# Binder design notes: the tryptophan loop and helical face of a Mutator family transposase

The most distinctive residue of this site is a tryptophan, held out on a proline-rich loop where its broad, flat ring is open to a partner. The target is a bacterial Mutator family transposase, or possibly one domain of it; enzymes of this family move DNA elements within genomes. The binder is an 80-residue minibinder.

Target sequence: MYKDARAIQSHVVALRHLRAAQTSQAVELLEAQLDDALILFDPWEPYPRLTNRTISAINKAIRESKTYRSANPRQSNRPHVDKMVANLFARAPYMEK

Starting design, the first parent sequence: MDEEVKELIKFSLVKLAERLIKQVVKMAEDSGFFGPDFKDKIDEMFKLLREMEESENPDEVLAKLFELAKEVRRKIKEDE

The two are predicted to dock like this:
Amino acid sequence: MYKDARAIQSHVVALRHLRAAQTSQAVELLEAQLDDALILFDPWEPYPRLTNRTISAINKAIRESKTYRSANPRQSNRPHVDKMVANLFARAPYMEK
Amino acid sequence: MDEEVKELIKFSLVKLAERLIKQVVKMAEDSGFFGPDFKDKIDEMFKLLREMEESENPDEVLAKLFELAKEVRRKIKEDE
């Protein structure tokens, strides 16, 4: 429940900044959250319980994110996170052994 | 940067770290692995998570937690 409340707050904060024409604040929040979502898949060896459907969805999401970041380069103040994202993108077409 | 945005960014990273620990625990449970150092390693991961919550540099603490998680995952796979 606390995590769900923070997710709601995150949406509200981003929307509030966008409505106030403070685009850079909303973008930074969303970009940081995108990084965090991506590095969850940073080079885990294949987990035996993942289905082909799930692996396909993950690969599609990573591929779409990589395409987005090619058009919208990211530089953050989190160098270890940045490295983890870069490593993930270097592997990205194939989340396989 | 707005302070509320900074707090939400930190929370996002802390939430990720918690999910990482839970994935390692679930992987061990699914494999039946509870090797000799397992409890100590999981306790260390939760210690790093608490450190991350209070840190002014959560990125650096995450890197330590991530490497420990990779070590534990490797041991689980070797035991399978």

The tryptophan is W44. Beside its loop lie target helices with a nonpolar strip (V13, L29, A32, I39, L40, V81, M84) edged by positive charges (K3, R6, R16, R78). The binder covers this surface with helix 1 and helix 3. In the starting design, L8, I9 and L16 of helix 1 lay along the strip, E4 and E7 paired with R16 and R6, and L20, A69 and R73 rested against W44.

Mutations below are always in the binder, and the residues they meet are the target's. Structures and binding outcomes alike were computed from predicted models, and nothing here has been measured, so whether any of these designs binds is unknown.

## The face of helix 1

The first round combined D2S, L13D and F66S. D2, in the loop before helix 1, lay against H17, and its backbone hydrogen-bonded to Q25. L13, midway along helix 1, met R78 and V81 through its side chain and D36 through its backbone. F66, on helix 3, covered D42 and M84. The triple mutant underperformed the parent sequence by a wide margin in silico, and the parent was kept. The model no longer placed the binder clearly enough to read contacts. A plausible reason is that polar or charged groups replaced nonpolar ones at L13 and F66, though the round can't separate the three mutations.

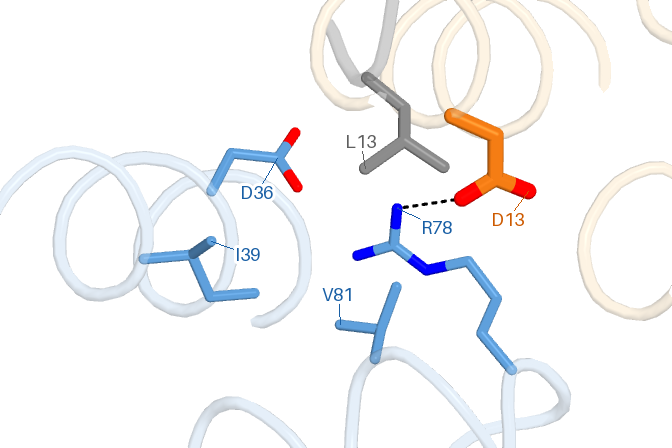
L13D on helix 1, with the old side chain in gray, the new one in orange and target residues D36, I39, R78 and V81 in blue. These views use one predicted model apiece and draw its polar contacts as dashes; the text counts only contacts that most of the models share.

The next round stayed near the start of the chain with M1V, V5T, L8F and F11L. M1 touched E28, V5 touched L29, L8 sat among Q9, S10, V13 and L29, and F11 covered Y2, K3 and R6. In silico, this set also fell far short of the parent sequence, which stayed in place. V1 and T5 kept their neighbors, and T5 added a hydrogen bond to H17. F8, however, met only Q9 and V13, and L11 met only R6. Elsewhere, E4 lost its hydrogen bond to Q9 and L13 its backbone bond to D36. The smaller side chain at position 11 probably contributed by covering less of the target.

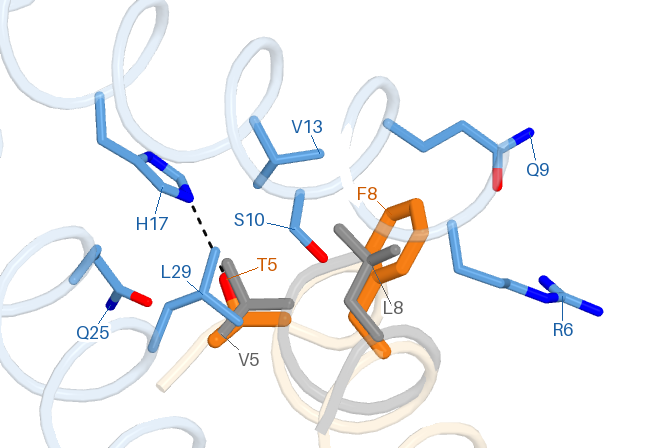
L8F and V5T on helix 1, near target residues R6, Q9, S10, V13, H17, Q25 and L29.

## The W44 loop and the M84 patch

This round brought M27W, E60H and K77F. M27, toward the end of helix 1, and K77, near the end of helix 3, had no lasting contact with the target, while E60 only grazed H80. The mutant and the parent sequence performed about equally in silico, so the parent was retained. W27 now lay against W44 and Y47, F77 brushed R49, and H60 still only grazed H80. Meanwhile R73 let go of W44, which may have offset the new aromatic contact.

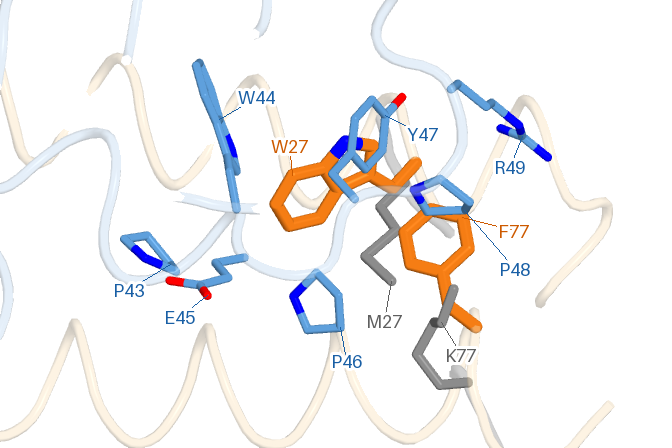
M27W and K77F beside the target loop, with P43, W44, E45, P46, Y47, P48 and R49 drawn.

K26A, M27I and L62F came next. Neither K26 nor M27 held a lasting contact, and L62, on helix 3, rested on M84. This combination outperformed the parent sequence in silico and became the new parent. F62 reached V81 as well as M84, I27 lightly touched P46, and A26 still met nothing. I9 gained R78, E60 gained H80 and F66 gained I39, while L13 lost R78 and L20 lost W44. The larger, aromatic side chain at position 62 offers a likely reason, but the three mutations were not tested apart.

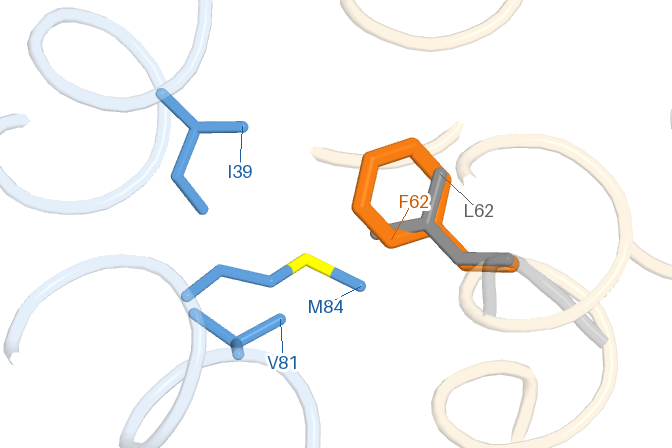
L62F on helix 3, near target residues I39, V81 and M84.

## The arginines and the leucine strip

Two acidic residues of helix 1 changed in the next round, E4P and E7Q, together with K70Y on helix 3. E4 formed a salt bridge with R16, hydrogen-bonded to Q9 and touched V13. E7 formed a salt bridge with R6, and K70 lay along W44. The result underperformed the parent sequence heavily in silico and was not carried forward. P4 only skimmed V13, Q7 held nothing lasting, and Y70 moved to P43. F62 also lost V81, and F66 lost I39. The missing negative charge opposite R16 is one probable contributor.

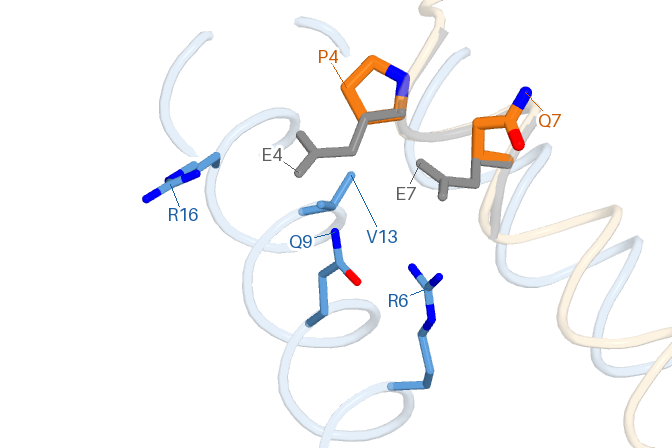
E4P and E7Q on helix 1, near target residues R6, Q9, V13 and R16.

Next, K22R, F62L, R74Y and K77Y were made together. K22 sat near the target's K3, a positive charge facing another. F62 covered V81 and M84, while R74 and K77 had only slight contact with W44 and E45. In silico the set underperformed the parent sequence, by less than the round before, and the parent remained. Y77 settled on P46 and hydrogen-bonded to its backbone, and Q23 and R73 gained contacts with L40 and P46. L62, though, kept M84 and lost V81, and I9 and F66 lost R78 and I39. The smaller side chain at position 62 may have outweighed the gains near the loop.

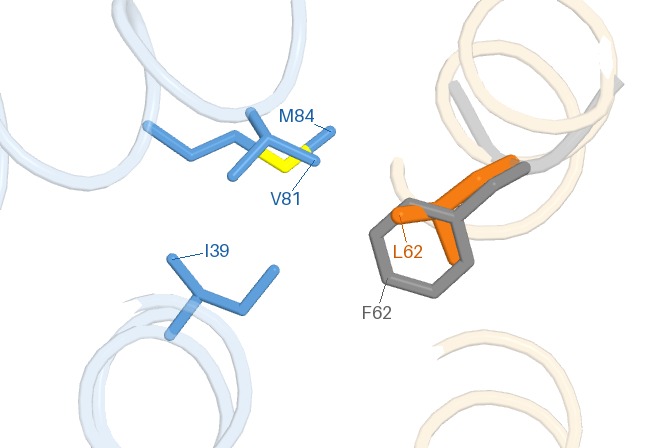
F62L on helix 3, near target residues I39, V81 and M84.

L8F returned in the following round, now with F62Y, K70L and R73I. L8 still sat among Q9, S10, V13 and L29, F62 covered V81 and M84, K70 lay along W44, and R73 only brushed the loop at W44, E45 and P46. The new set trailed the parent sequence by a wide margin in silico and was dropped. No clear placement emerged, so contacts can't explain the drop. The hydroxyl that tyrosine adds beside V81 and M84 is one possible contributor among four changes.

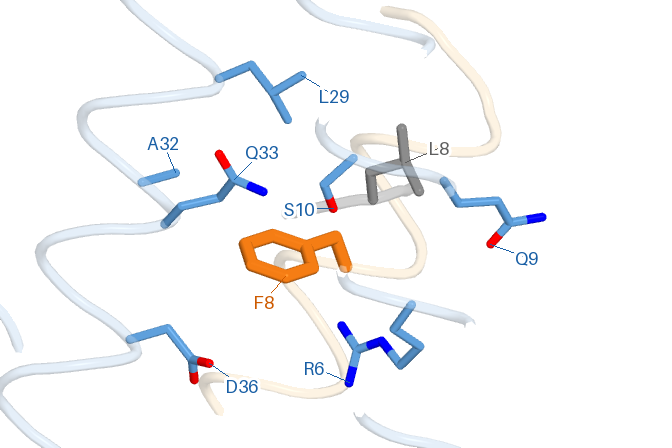
L8F on helix 1, near target residues R6, Q9, S10, L29, A32, Q33 and D36.

Then came E4D, L13D, N57R and A63W. E4 held R16, Q9 and V13; L13 met V81 and bonded to D36 through its backbone; A63, on helix 3, lay against H80; and N57, in a loop, touched nothing lasting. Once more the mutant performed far below the parent sequence in silico, and the parent stood. The binder's position was again too uncertain to list contacts. The charge placed beside V81 by L13D could have contributed, as could the much larger side chain at position 63.

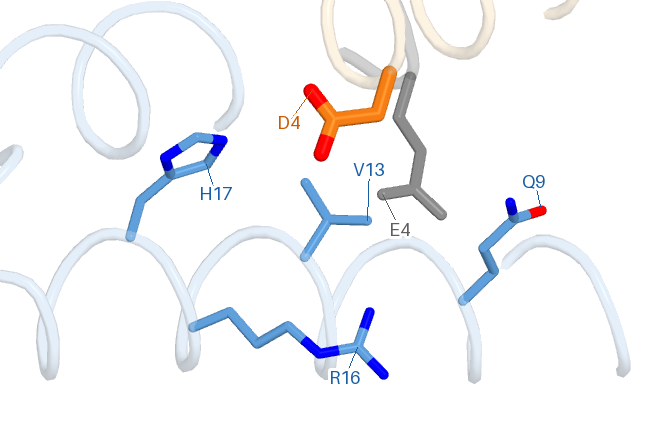
E4D on helix 1, near target residues Q9, V13, R16 and H17.

V5T, L8R and A63I formed the next round. V5 touched L29, L8 lay among Q9, S10, V13 and L29, and A63 met H80. In silico, the triple mutant underperformed severely, leaving the parent sequence unchanged. The prediction gave no dependable arrangement to inspect. A likely factor is the charged arginine at position 8, where leucine had met nonpolar V13 and L29.

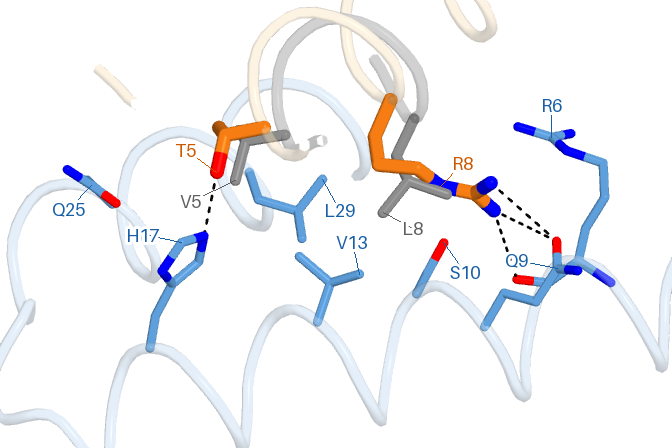
L8R and V5T on helix 1, near target residues R6, Q9, S10, V13, H17, Q25 and L29.

## The H80 corner

Q23E, D59S and K70H were tried together. Q23, late in helix 1, skimmed L40 and Y47. D59, at the start of helix 3's contact surface, lay against R78 and H80, and its side chain hydrogen-bonded to H80 and to the backbone of H80 and V81. K70 covered W44. The trio underperformed the parent sequence by a large margin in silico and went no further. E23 did gain Y47, with a hydrogen bond, but S59 kept only R78 and H70 lost W44. E60 also lost H80, and F66 lost I39. The shorter, uncharged serine probably cost predicted affinity by giving up the hydrogen bonds at H80 and V81.

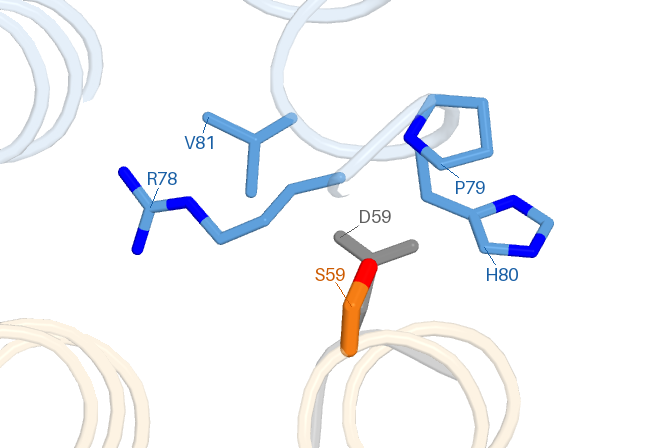
D59S on helix 3, near target residues R78, P79, H80 and V81.

The round after that combined V5H, E18A and L20Y, all on helix 1. V5 touched L29, E18 formed a salt bridge with K3, and L20 lightly met L40. This version lagged far behind the parent sequence in silico, so nothing was carried over. Its modelled pose was too unsettled to show where the new side chains went. Polar histidine in valine's place against L29 may be part of the reason.

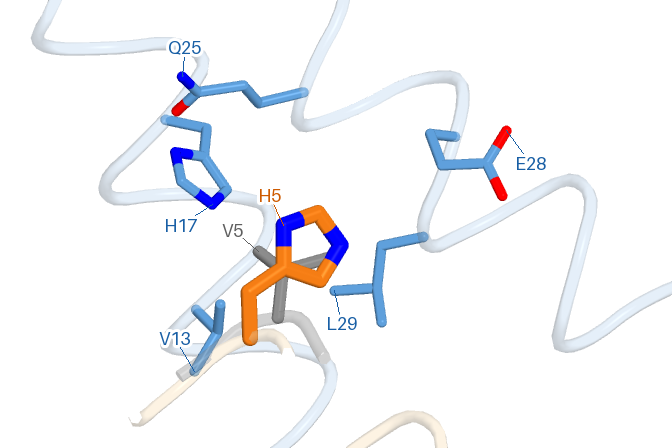
V5H on helix 1, near target residues V13, H17, Q25, E28 and L29.

L16V, D59E and E60Q were gentler replacements. L16 lay against D36, I39 and L40, D59 held the R78 and H80 corner, and E60 rested on H80. Together they underperformed the parent sequence in silico, plainly but not drastically, and the parent was kept. V16 held all three neighbors, and E59 kept everything except the direct hydrogen bond to H80. Q60 lost H80, I9 lost R78 and F66 lost I39, while K15 gained K3. The thinner contact around H80 fits the result, but no single mutation can be blamed.

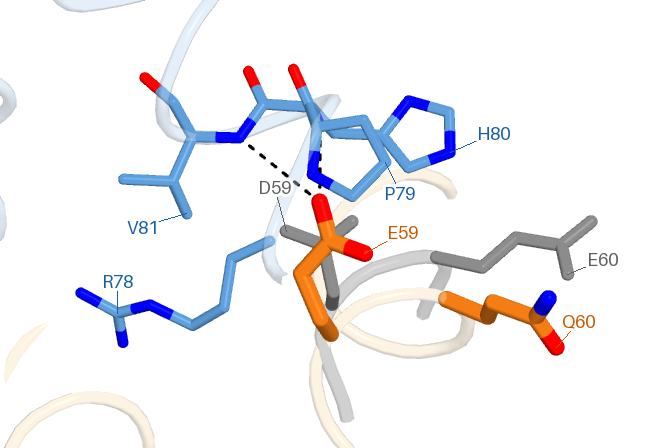
D59E and E60Q on helix 3, near target residues R78, P79, H80 and V81.

## The K3 edge and the acidic spot on the loop

This round carried K15D, Q23K, R73V and K77R. K15 had no lasting contact, Q23 skimmed L40 and Y47, R73 brushed W44, E45 and P46, and K77 brushed E45. The four together outperformed the parent sequence in silico and became the new parent. D15 formed a salt bridge with K3, and R77 formed one with E45. K23 touched P46 and Y47, and its side chain hydrogen-bonded to the backbone of L40 and E45. V73 settled on W44 and E45, and D30 gained P48. Opposite charges meeting at K3 and E45 probably helped, though the share of each mutation is unknown.

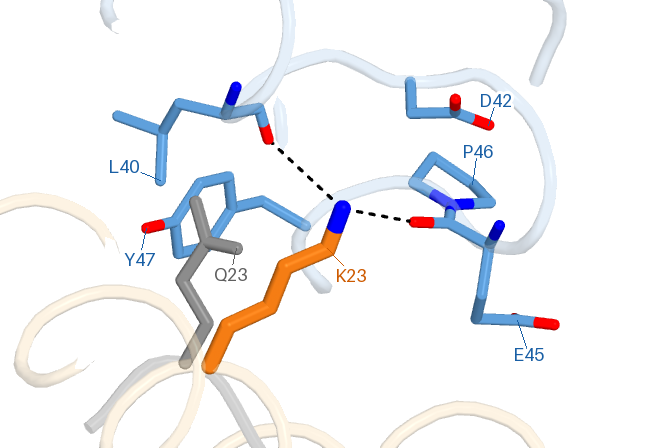
Q23K on helix 1, near target residues L40, D42, E45, P46 and Y47.

D2H, E7W, I9V and R19L followed. D2 held H17 and bonded to Q25 through its backbone, E7 paired with R6, I9 covered E28, L29, A32 and R78, and R19 touched L40 with its charge near K3. In silico the mutant neither outperformed nor underperformed the parent sequence to any real degree, and the parent stayed. H2 kept H17 and Q25, V9 lost only E28, and L19 kept L40. W7 merely grazed R6 and Q9, but D15 shifted its salt bridge from K3 to R6. That exchange may have made up for the charge lost at position 7.

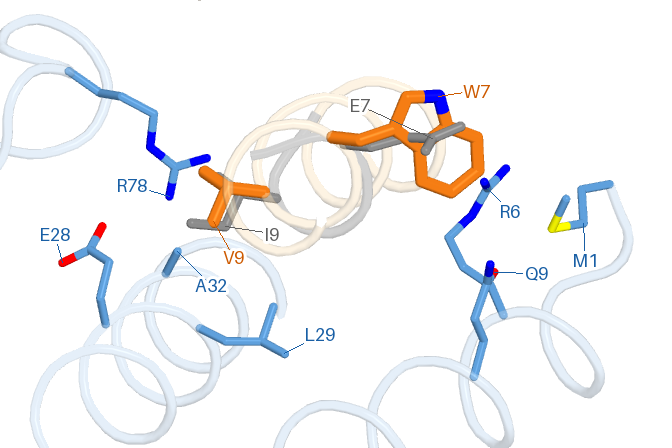
I9V and E7W on helix 1, near target residues M1, R6, Q9, E28, L29, A32 and R78.

## Both helices along the nonpolar strip

The next set, D59M, F62H and K70L, lay entirely on helix 3. D59 met R78 and H80 and hydrogen-bonded to the backbone of H80 and V81, F62 covered I39, V81 and M84, and K70 lay along W44. It underperformed by a wide margin in silico, and the parent sequence was unchanged. No trustworthy pose remained for comparison. Methionine's lack of charge at position 59 and histidine's polarity at 62 are both reasonable suspects.

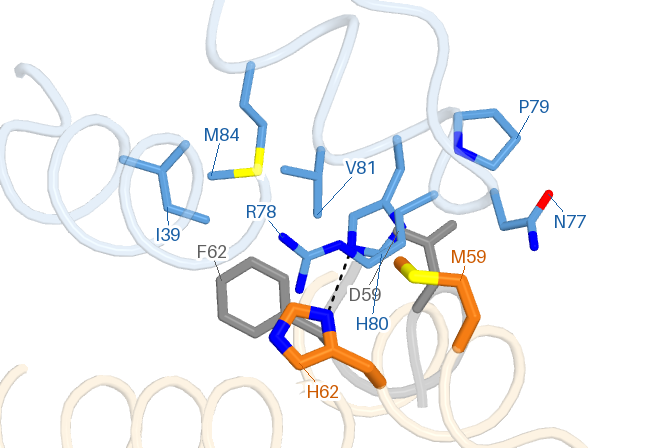
D59M and F62H on helix 3, near target residues I39, N77, R78, P79, H80, V81 and M84.

I9L, D15L, K22R and I27T were then combined on helix 1. I9 covered E28, L29, A32 and R78, D15 paired with K3, K22 sat near K3 with the same charge, and I27 touched E45 and P48. The parent sequence outperformed this set by far in silico and was retained. Here too, the predicted placement was too vague to interpret. Losing the negative charge opposite K3 is a likely contributor, but not an isolated one.

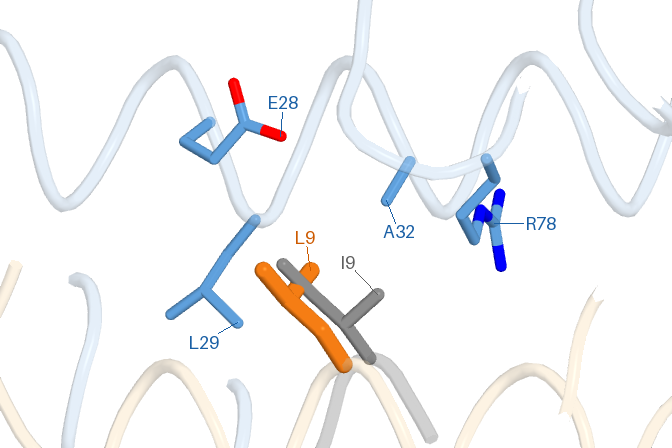
I9L on helix 1, near target residues E28, L29, A32 and R78.

M1T, I9H and L13H made up another round. M1 touched E28, I9 covered E28, L29, A32 and R78, and L13 met V81 while its backbone bonded to D36. In silico, the mutant performed far worse than the parent sequence, which was kept. H9 only skimmed E28 and A32, H13 moved to R78, and T1 moved to H17. D2 lost both H17 and Q25, and E4 lost V13. New contacts from F11, D15 and L20 did not make up the difference. Polar histidine probably suited the nonpolar surface under position 9 poorly.

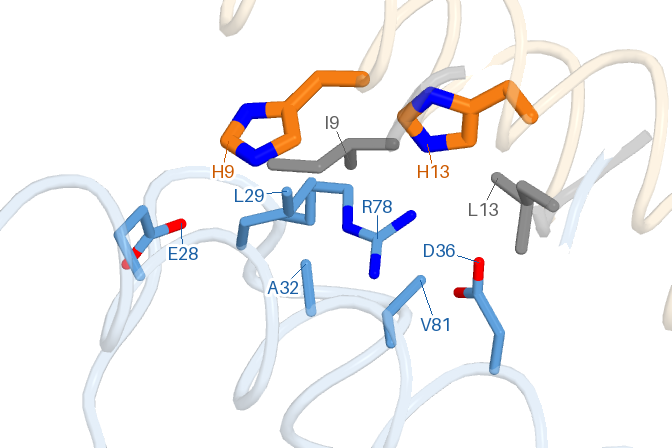
I9H and L13H on helix 1, near target residues E28, L29, A32, D36, R78 and V81.

## The resulting design

The best design overall was the parent sequence set by the round with K15D, Q23K, R73V and K77R, which also carried K26A, M27I and L62F. It outperformed the starting design by a wide margin in silico, with a confidently predicted interface.

Final design: MDEEVKELIKFSLVDLAERLIKKVVAIAEDSGFFGPDFKDKIDEMFKLLREMEESENPDEVFAKLFELAKEVVRKIREDE

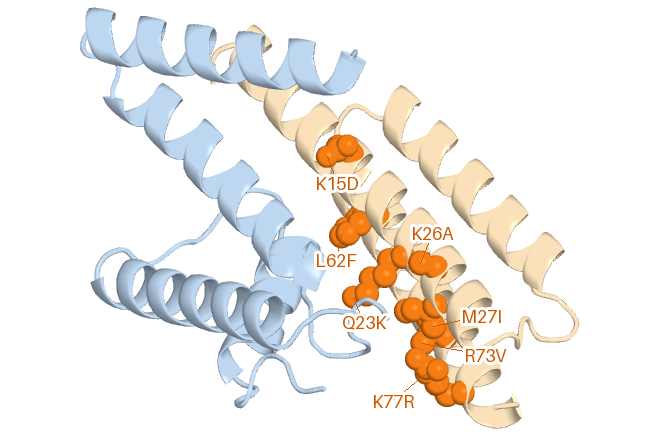
The whole final complex, with the target in pale blue, the binder in pale orange and the side chains that differ from the start as orange spheres.

## What this target wants from a binder

The predictions favor a nonpolar ridge on helix 1. Leucine at positions 8 and 13 and valine at 5 were never replaced without a large predicted loss, though always alongside other mutations. Position 9 seems to want a branched aliphatic side chain: valine was tolerated there, while sets with leucine or histidine did far worse. On helix 3, phenylalanine at position 62 has the best support, since leucine, tyrosine and histidine all appeared in weaker sets. F66 and the small A63 are also worth keeping.

Charge should complement the target's edges. The predictions favor acid at position 4 facing R16, at 15 facing K3, and at 59 by R78 and H80, where even glutamate came in a weaker set than aspartate. At position 7 acid looks less essential, since tryptophan was tolerated once D15 could reach R6. Basic residues suit positions 23 and 77, beside the loop's backbone and E45, and lysine at 70 suits W44; tyrosine, leucine and histidine there all came in much weaker sets.

The main things to avoid are polar or charged groups against L29 and V81, and lost acid opposite K3 or R16. Because mutations were always tested in groups, these are leanings in the predictions, and single-mutation tests would be needed to separate them.